The target was the arsenical resistance operon repressor from Escherichia coli.

Target sequence: MLQLTPLQLFKNLSDETRLGIVLLLREMGELCVCDLCMALDQSQPKISRHLAMLRESGILLDRKQGKWVHYRLSPHIPSWAAQIIEQAWLSQQDDVQVIARKLASVNCSGSSKAVCI

Starting nanobody, numbered sequentially along the chain: QVQLVETGGGLVQPGGSLRLSCTASGFTFSDYYMRWVRQAPGKGLEWLSGIDGIDGFTTYADSVKGRFTISRDNAKNTLYLQMNSLQPDDTAVYFCAADKSDYIFAEFRVNEADYWGQGTQVTVSS

The predicted pose of the binder on its target:
Amino acid sequence: MLQLTPLQLFKNLSDETRLGIVLLLREMGELCVCDLCMALDQSQPKISRHLAMLRESGILLDRKQGKWVHYRLSPHIPSWAAQIIEQAWLSQQDDVQVIARKLASVNCSGSSKAVCI
Amino acid sequence: QVQLVETGGGLVQPGGSLRLSCTASGFTFSDYYMRWVRQAPGKGLEWLSGIDGIDGFTTYADSVKGRFTISRDNAKNTLYLQMNSLQPDDTAVYFCAADKSDYIFAEFRVNEADYWGQGTQVTVSS
């Protein structure tokens, strides 16, 4: 498996939607596609396309939990890349937490089965 | 009630070995990133090692890489730390911690975890 390069990381994070996905996963840990669609107010085809790009770059992992696919930041992300993501999250923490509270208020859990309605 | 209980600490001579255990209850152990953190006398918390619950990927601080081995047994809800080649500067209280969020960022936010154990003392002295 190829290692994530700085160029690959910055290319991925230079997109508003992919950055939002990464920061929400940093905030909330694990989310399904419908969580991300609701949080970012984007269509499922668009979110799924961006998730595929992040997964191919090694930034995300998916897993099947019941009949639903859940996404998380990969544990294989090198420390330098995790530090960049952490700093980006810190700079946007208030905005990300507003979005996270909104998602939690509609009871769509990133880790629970059958919560994506 | 969530509980993390560390055991296995004690007094050991330089160059010796110890194996720490952390038994968990009250949460779904296999879903959590588990880590070991220590606090030496008069110092802050130092992250040592972590292990993912889903794919078992392990990471280590440079200070312990090659000497310490983290492992887990999800069937027994137990986290382990095998510590070899112990030196006096390994003397500390050793804590286990659990994170469901922030698991890959735990080394940057050492004092922030969902759950903490009470710690076990390791003393390395000749």

All structures and outcomes here were computed rather than measured, with each sequence change judged by how a structure prediction model rated the interface.

## Mutant 1: E107P

Proline replaced Glu107 in the binder's CDR3. The starting design had no reliable placement on the target, so the glutamate had no assignable partners. The mutant ranked lower and was dropped. Its placement was also uncertain, leaving no contacts to explain the loss.

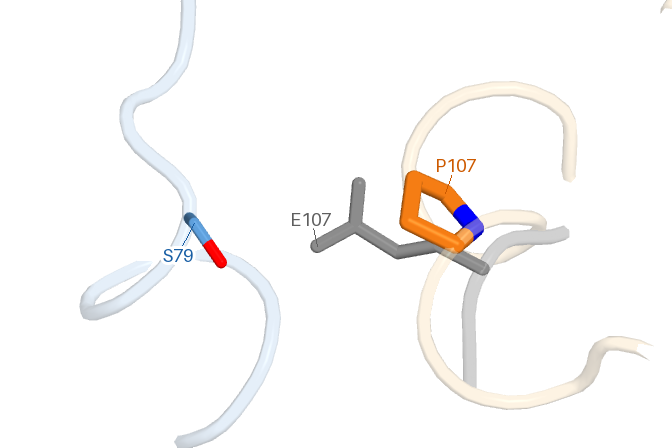
E107P near target Ser79, with the old side chain in gray, the new one in orange and target residues in blue. Throughout, dashed lines are the polar contacts of just the one model drawn; only those that persist from model to model count as bonds in the text.

## Mutant 2: D52N

Asp52 in CDR2, likewise without defined contacts, became its neutral counterpart, asparagine. Predicted binding was reduced, and the starting sequence remained the working design. No trustworthy pose emerged to show why.

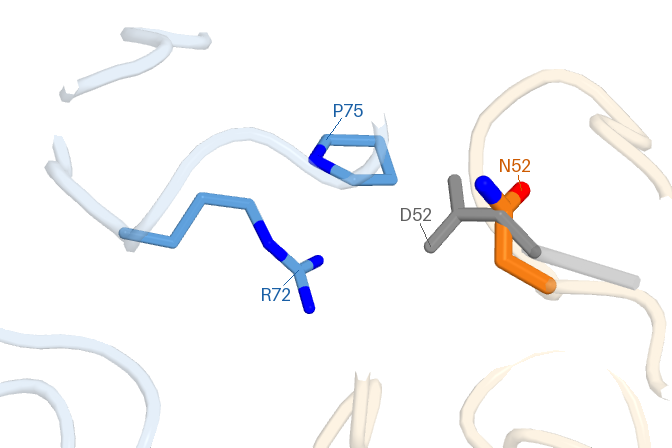
D52N beside target Arg72 and Pro75.

## Mutant 3: R109Y+V110P

Two CDR3 neighbours with no established partners changed together, Arg109 to tyrosine and Val110 to proline. The result was a large predicted gain, and this became the working design. The nanobody now had a defined pose, in which its Tyr109 hydrogen-bonded to target Glu86 and lay against it, while Pro110 made no consistent contact. The tyrosine may have supplied an anchor and the proline may have stiffened the loop, but neither was tested alone.

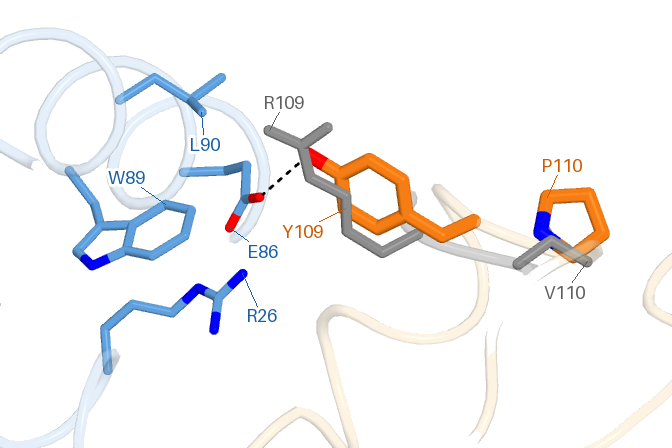
R109Y+V110P with target Arg26, Glu86, Trp89 and Leu90.

## Mutant 4: G53P

Gly53 in CDR2, which had no persistent contact with the target, was changed to proline. Predicted binding was essentially unchanged, so glycine stayed. Proline found no partner either, and the loop apparently tolerated its more restricted backbone.

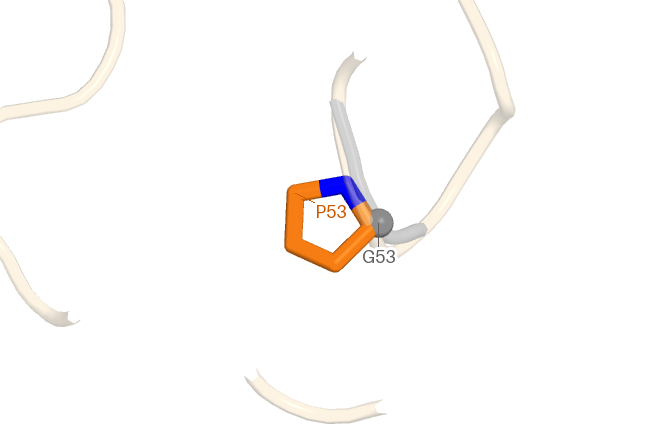
G53P, with no target residue near enough to draw.

## Mutant 5: D52N

Asparagine was tried again at binder position 52, where the aspartate now formed a salt bridge with target Arg72 and rested against Pro75. The mutant ranked far lower than the working design and was discarded. The model could no longer place it with confidence. Asparagine keeps aspartate's size but lacks its charge, which suggests that the pairing with Arg72 mattered.

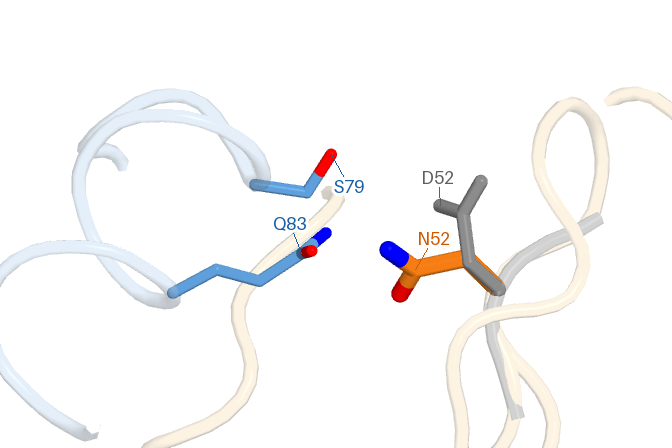
D52N with target Ser79 and Gln83, the previous binder superposed on the mutant's pose.

## Mutant 6: F57Y

Phe57 in CDR2, packed against the target's loop residues Pro75 and His76, became tyrosine. The two designs ranked about level, and phenylalanine was retained. Tyrosine met the same residues, so the ring probably did the work and the hydroxyl added little.

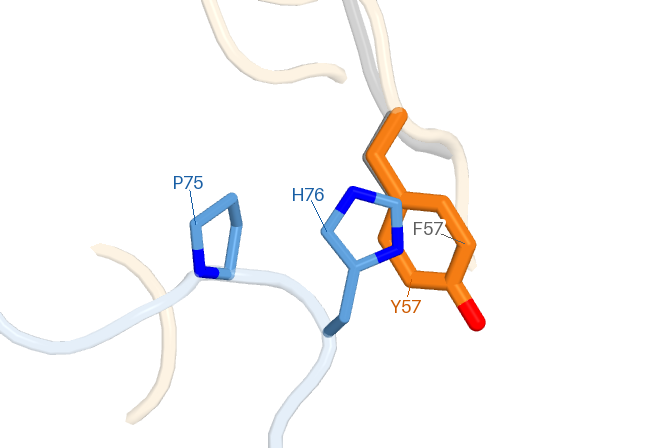
F57Y beside target Pro75 and His76.

## Mutant 7: D52E

Glutamate replaced binder Asp52, lengthening the side chain that paired with target Arg72 and touched Pro75. Predicted affinity decreased sharply, and the substitution was rejected. The pose became uncertain even though the charge was preserved. The site therefore seemed to need a carboxylate at aspartate's shorter reach.

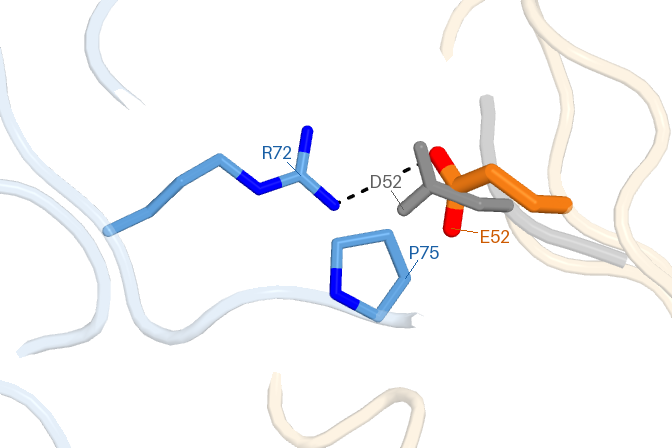
D52E with target Arg72 and Pro75.

## Mutant 8: F105I+E107M

In CDR3, Phe105 became isoleucine and Glu107 became methionine. The ring had nestled among target Arg26, Leu73, Ala82, Ile85 and Glu86, while the glutamate hydrogen-bonded to Ser79. The pair brought a large predicted loss and was not kept. No dependable pose remained. Isoleucine may have underfilled the ring's site, and methionine is a poor hydrogen-bond partner, but their effects could not be separated.

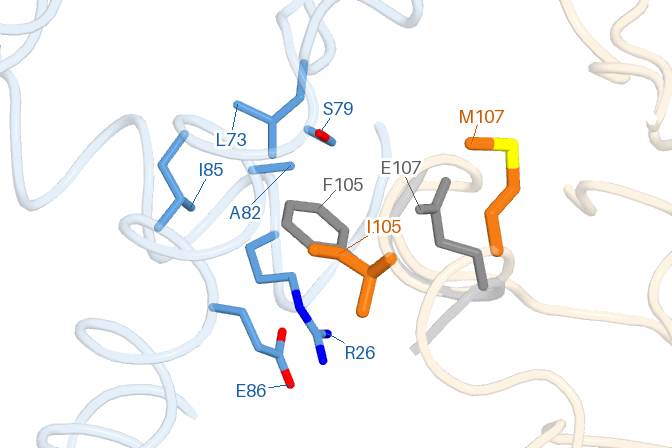
F105I+E107M among target Arg26, Leu73, Ser79, Ala82, Ile85 and Glu86.

## Mutant 9: E107P+F108G

Proline replaced binder Glu107, the partner of target Ser79, and glycine replaced Phe108, which lay along the target helix at Ala82, Gln83 and Glu86. This was predicted to diminish binding greatly, so the working design stood. The mutant had no well-defined position on the target. Losing the ring, losing the carboxylate or reshaping the loop could each have contributed.

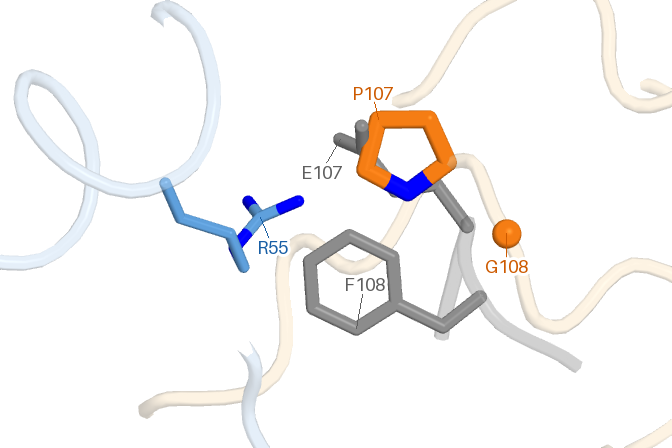
E107P+F108G with target Arg55, the previous binder overlaid on the mutant's pose.

## Mutant 10: F57Y+D102W

Binder Phe57, against target Pro75 and His76, again became tyrosine, while tryptophan replaced CDR3 Asp102, which had a salt bridge to target Arg26. Predicted binding hardly moved, and neither substitution was carried forward. Tyr57 kept the same packing and Trp102 only grazed Arg26, but binder Tyr103 and Ile104 gained packing against target Arg72 and Leu73, respectively. Since F57Y alone was neutral, the salt bridge appeared dispensable, or else the new packing offset its loss.

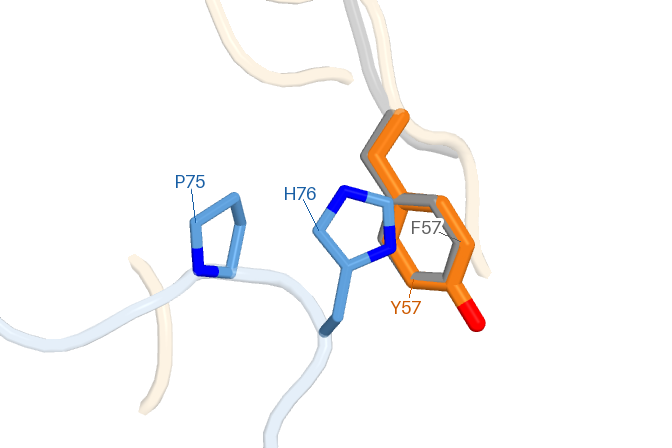
The F57Y substitution of this pair, with target Pro75 and His76.

## Mutant 11: I54D+F57W

In CDR2, aspartate replaced Ile54, which leaned on target Arg63 and Arg72, and tryptophan replaced Phe57 over target Pro75 and His76. The mutant ranked lower and was set aside. Asp54 formed a salt bridge with Arg72, and Trp57 kept the ring packing while hydrogen-bonding to the Pro75 backbone. Those polar contacts may not have repaid the loss of isoleucine's packing along the arginines, although the bulkier tryptophan could also have been responsible.

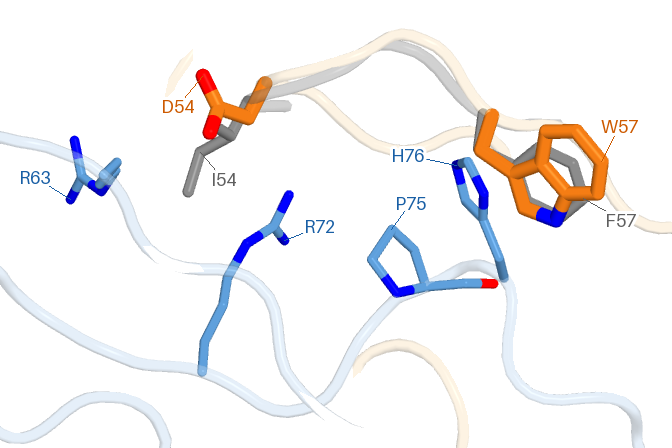
I54D+F57W with target Arg63, Arg72, Pro75 and His76.

## Mutant 12: F105L

Leucine alone replaced binder Phe105 in its site among target Arg26, Leu73, Ala82, Ile85 and Glu86. Predicted binding was greatly reduced, and phenylalanine stayed. The complex was no longer reliably modelled. As with the earlier isoleucine, hydrophobicity seemed insufficient, and the site probably favored a larger, flat ring.

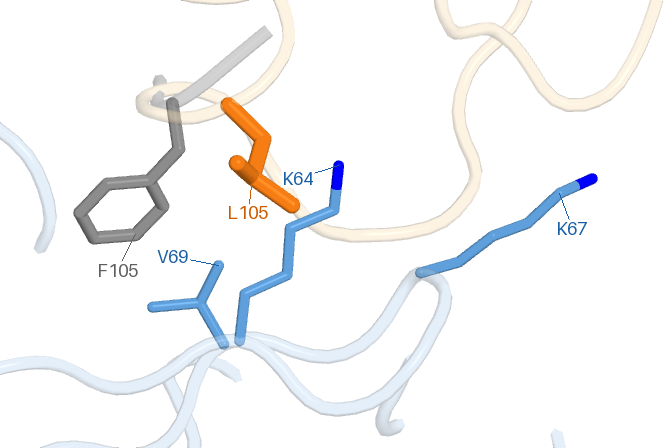
F105L with target Lys64, Lys67 and Val69, the previous binder superposed on the mutant's pose.

## Mutant 13: D31E

Asp31 in CDR1, salt-bridged to target Arg63, was lengthened to glutamate. A slight predicted gain made this the working design. Glu31 only brushed target Arg63 and Gln65, so the contacts did not account for the small improvement.

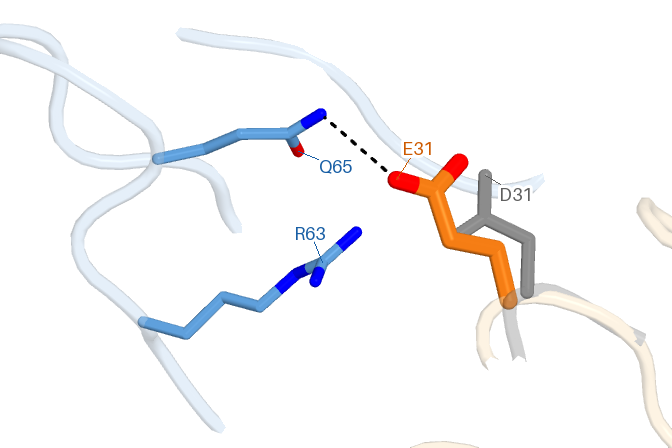
D31E beside target Arg63 and Gln65.

## Mutant 14: E31L+D52Y

Leucine replaced binder Glu31, in light contact with target Arg63 and Gln65, and tyrosine replaced Asp52, the partner of target Arg72 and Pro75. Predicted affinity fell steeply, and both substitutions were dropped. No clear pose survived. Removing Asp52 was the likelier cause, given the other substitutions there, but the leucine's share was unknown.

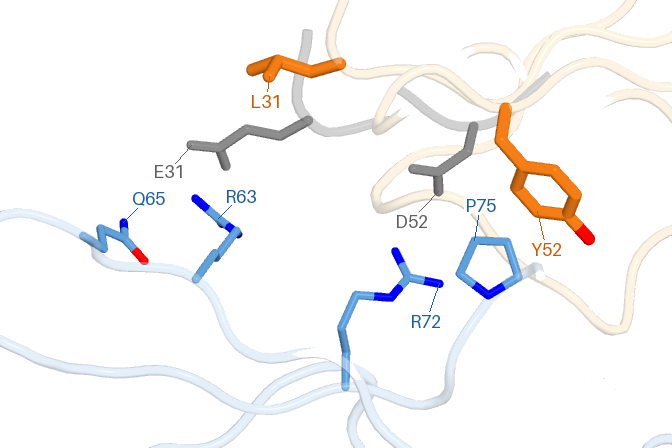
E31L+D52Y with target Arg63, Gln65, Arg72 and Pro75.

## Mutant 15: F57T

Threonine took the place of binder Phe57, whose ring covered target Pro75 and His76. This mutant ranked far lower and was not retained. Its placement on the target was unresolved. Tyrosine and tryptophan had both preserved the packing, so a small polar side chain probably offered this loop too little surface.

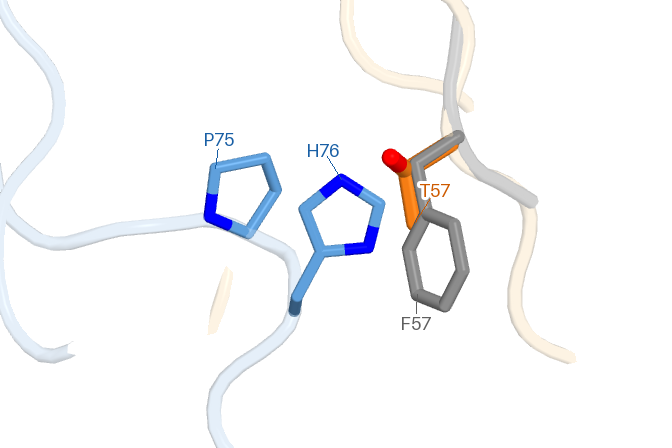
F57T beside target Pro75 and His76.

## Mutant 16: D102L

Binder Asp102, salt-bridged to target Arg26, became leucine. The substitution was predicted to boost binding substantially and was adopted. Leu102 made only glancing contact with Arg26, while binder Tyr103 gained a hydrogen bond to target Arg72 and binder Ile104 lost its packing against target Ile77. The benefit may have been indirect, through a resettling of CDR3. Removing the charge was probably not the whole explanation, because tryptophan here, alongside F57Y, had brought no gain.

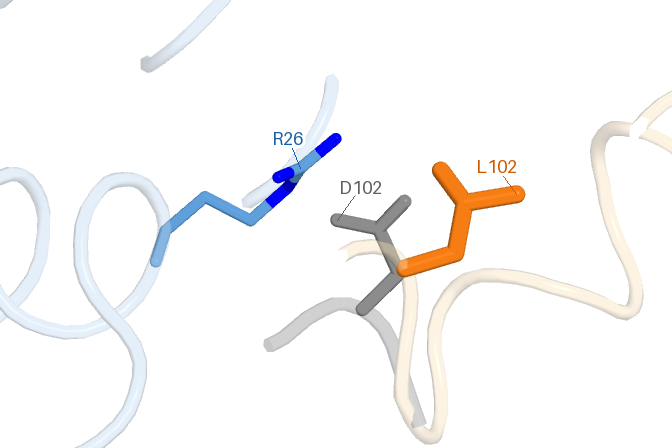
D102L beside target Arg26.

## What the target favors

The best design was mutant 16, which carried D31E+D102L+R109Y+V110P, ranked far higher than the start and had a confidently predicted interface.

Final sequence: QVQLVETGGGLVQPGGSLRLSCTASGFTFSEYYMRWVRQAPGKGLEWLSGIDGIDGFTTYADSVKGRFTISRDNAKNTLYLQMNSLQPDDTAVYFCAADKSLYIFAEFYPNEADYWGQGTQVTVSS

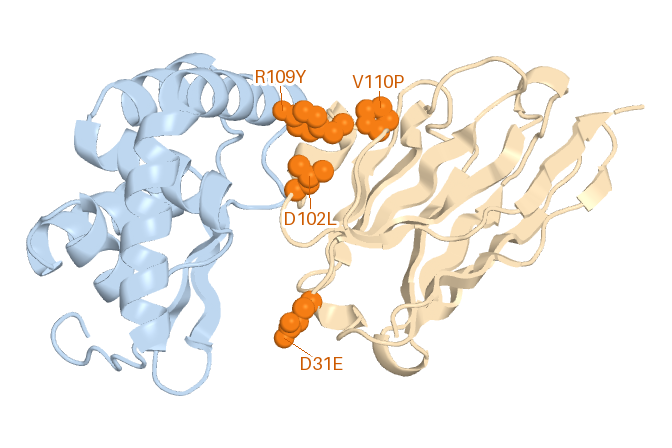
The whole final complex, with the target in pale blue, the binder in pale orange and side chains that differ from the start as orange spheres.

The predictions favored a binder that engaged the target's Arg72 strand and following loop through CDR2. Position 52 called for aspartate, paired with Arg72, and position 57 for phenylalanine or tyrosine over target Pro75 and His76. Alongside them, binder Ile54 offered a nonpolar surface to target Arg63 and Arg72, and binder Asp55, never varied, hydrogen-bonded to His76.

CDR3 linked that patch to the neighbouring helix. Its Tyr103 hydrogen-bonded to target Arg72 and the Leu73 backbone, and its Ile104 rested on Pro75, though neither was varied. Along the helix, the favored binder had aromatic Phe105 against target Ala82, Ile85 and Glu86, Phe108 across Ala82, Gln83 and Glu86, and hydrogen bonds from its Glu107 to Ser79 and its Tyr109 to Glu86. The predictions also preferred Pro110 together with Tyr109, leucine at 102 and, slightly, glutamate at 31.

They argued against changing the charge or length of binder Asp52, exchanging the rings at 57 or 105 for smaller side chains, putting proline at 107, alone or with glycine at 108, and combining I54D with F57W. Salt bridges alone were a poor guide to predicted binding: the one from Asp52 appeared critical, whereas those from positions 31 and 102 were lost in mutants that ranked higher.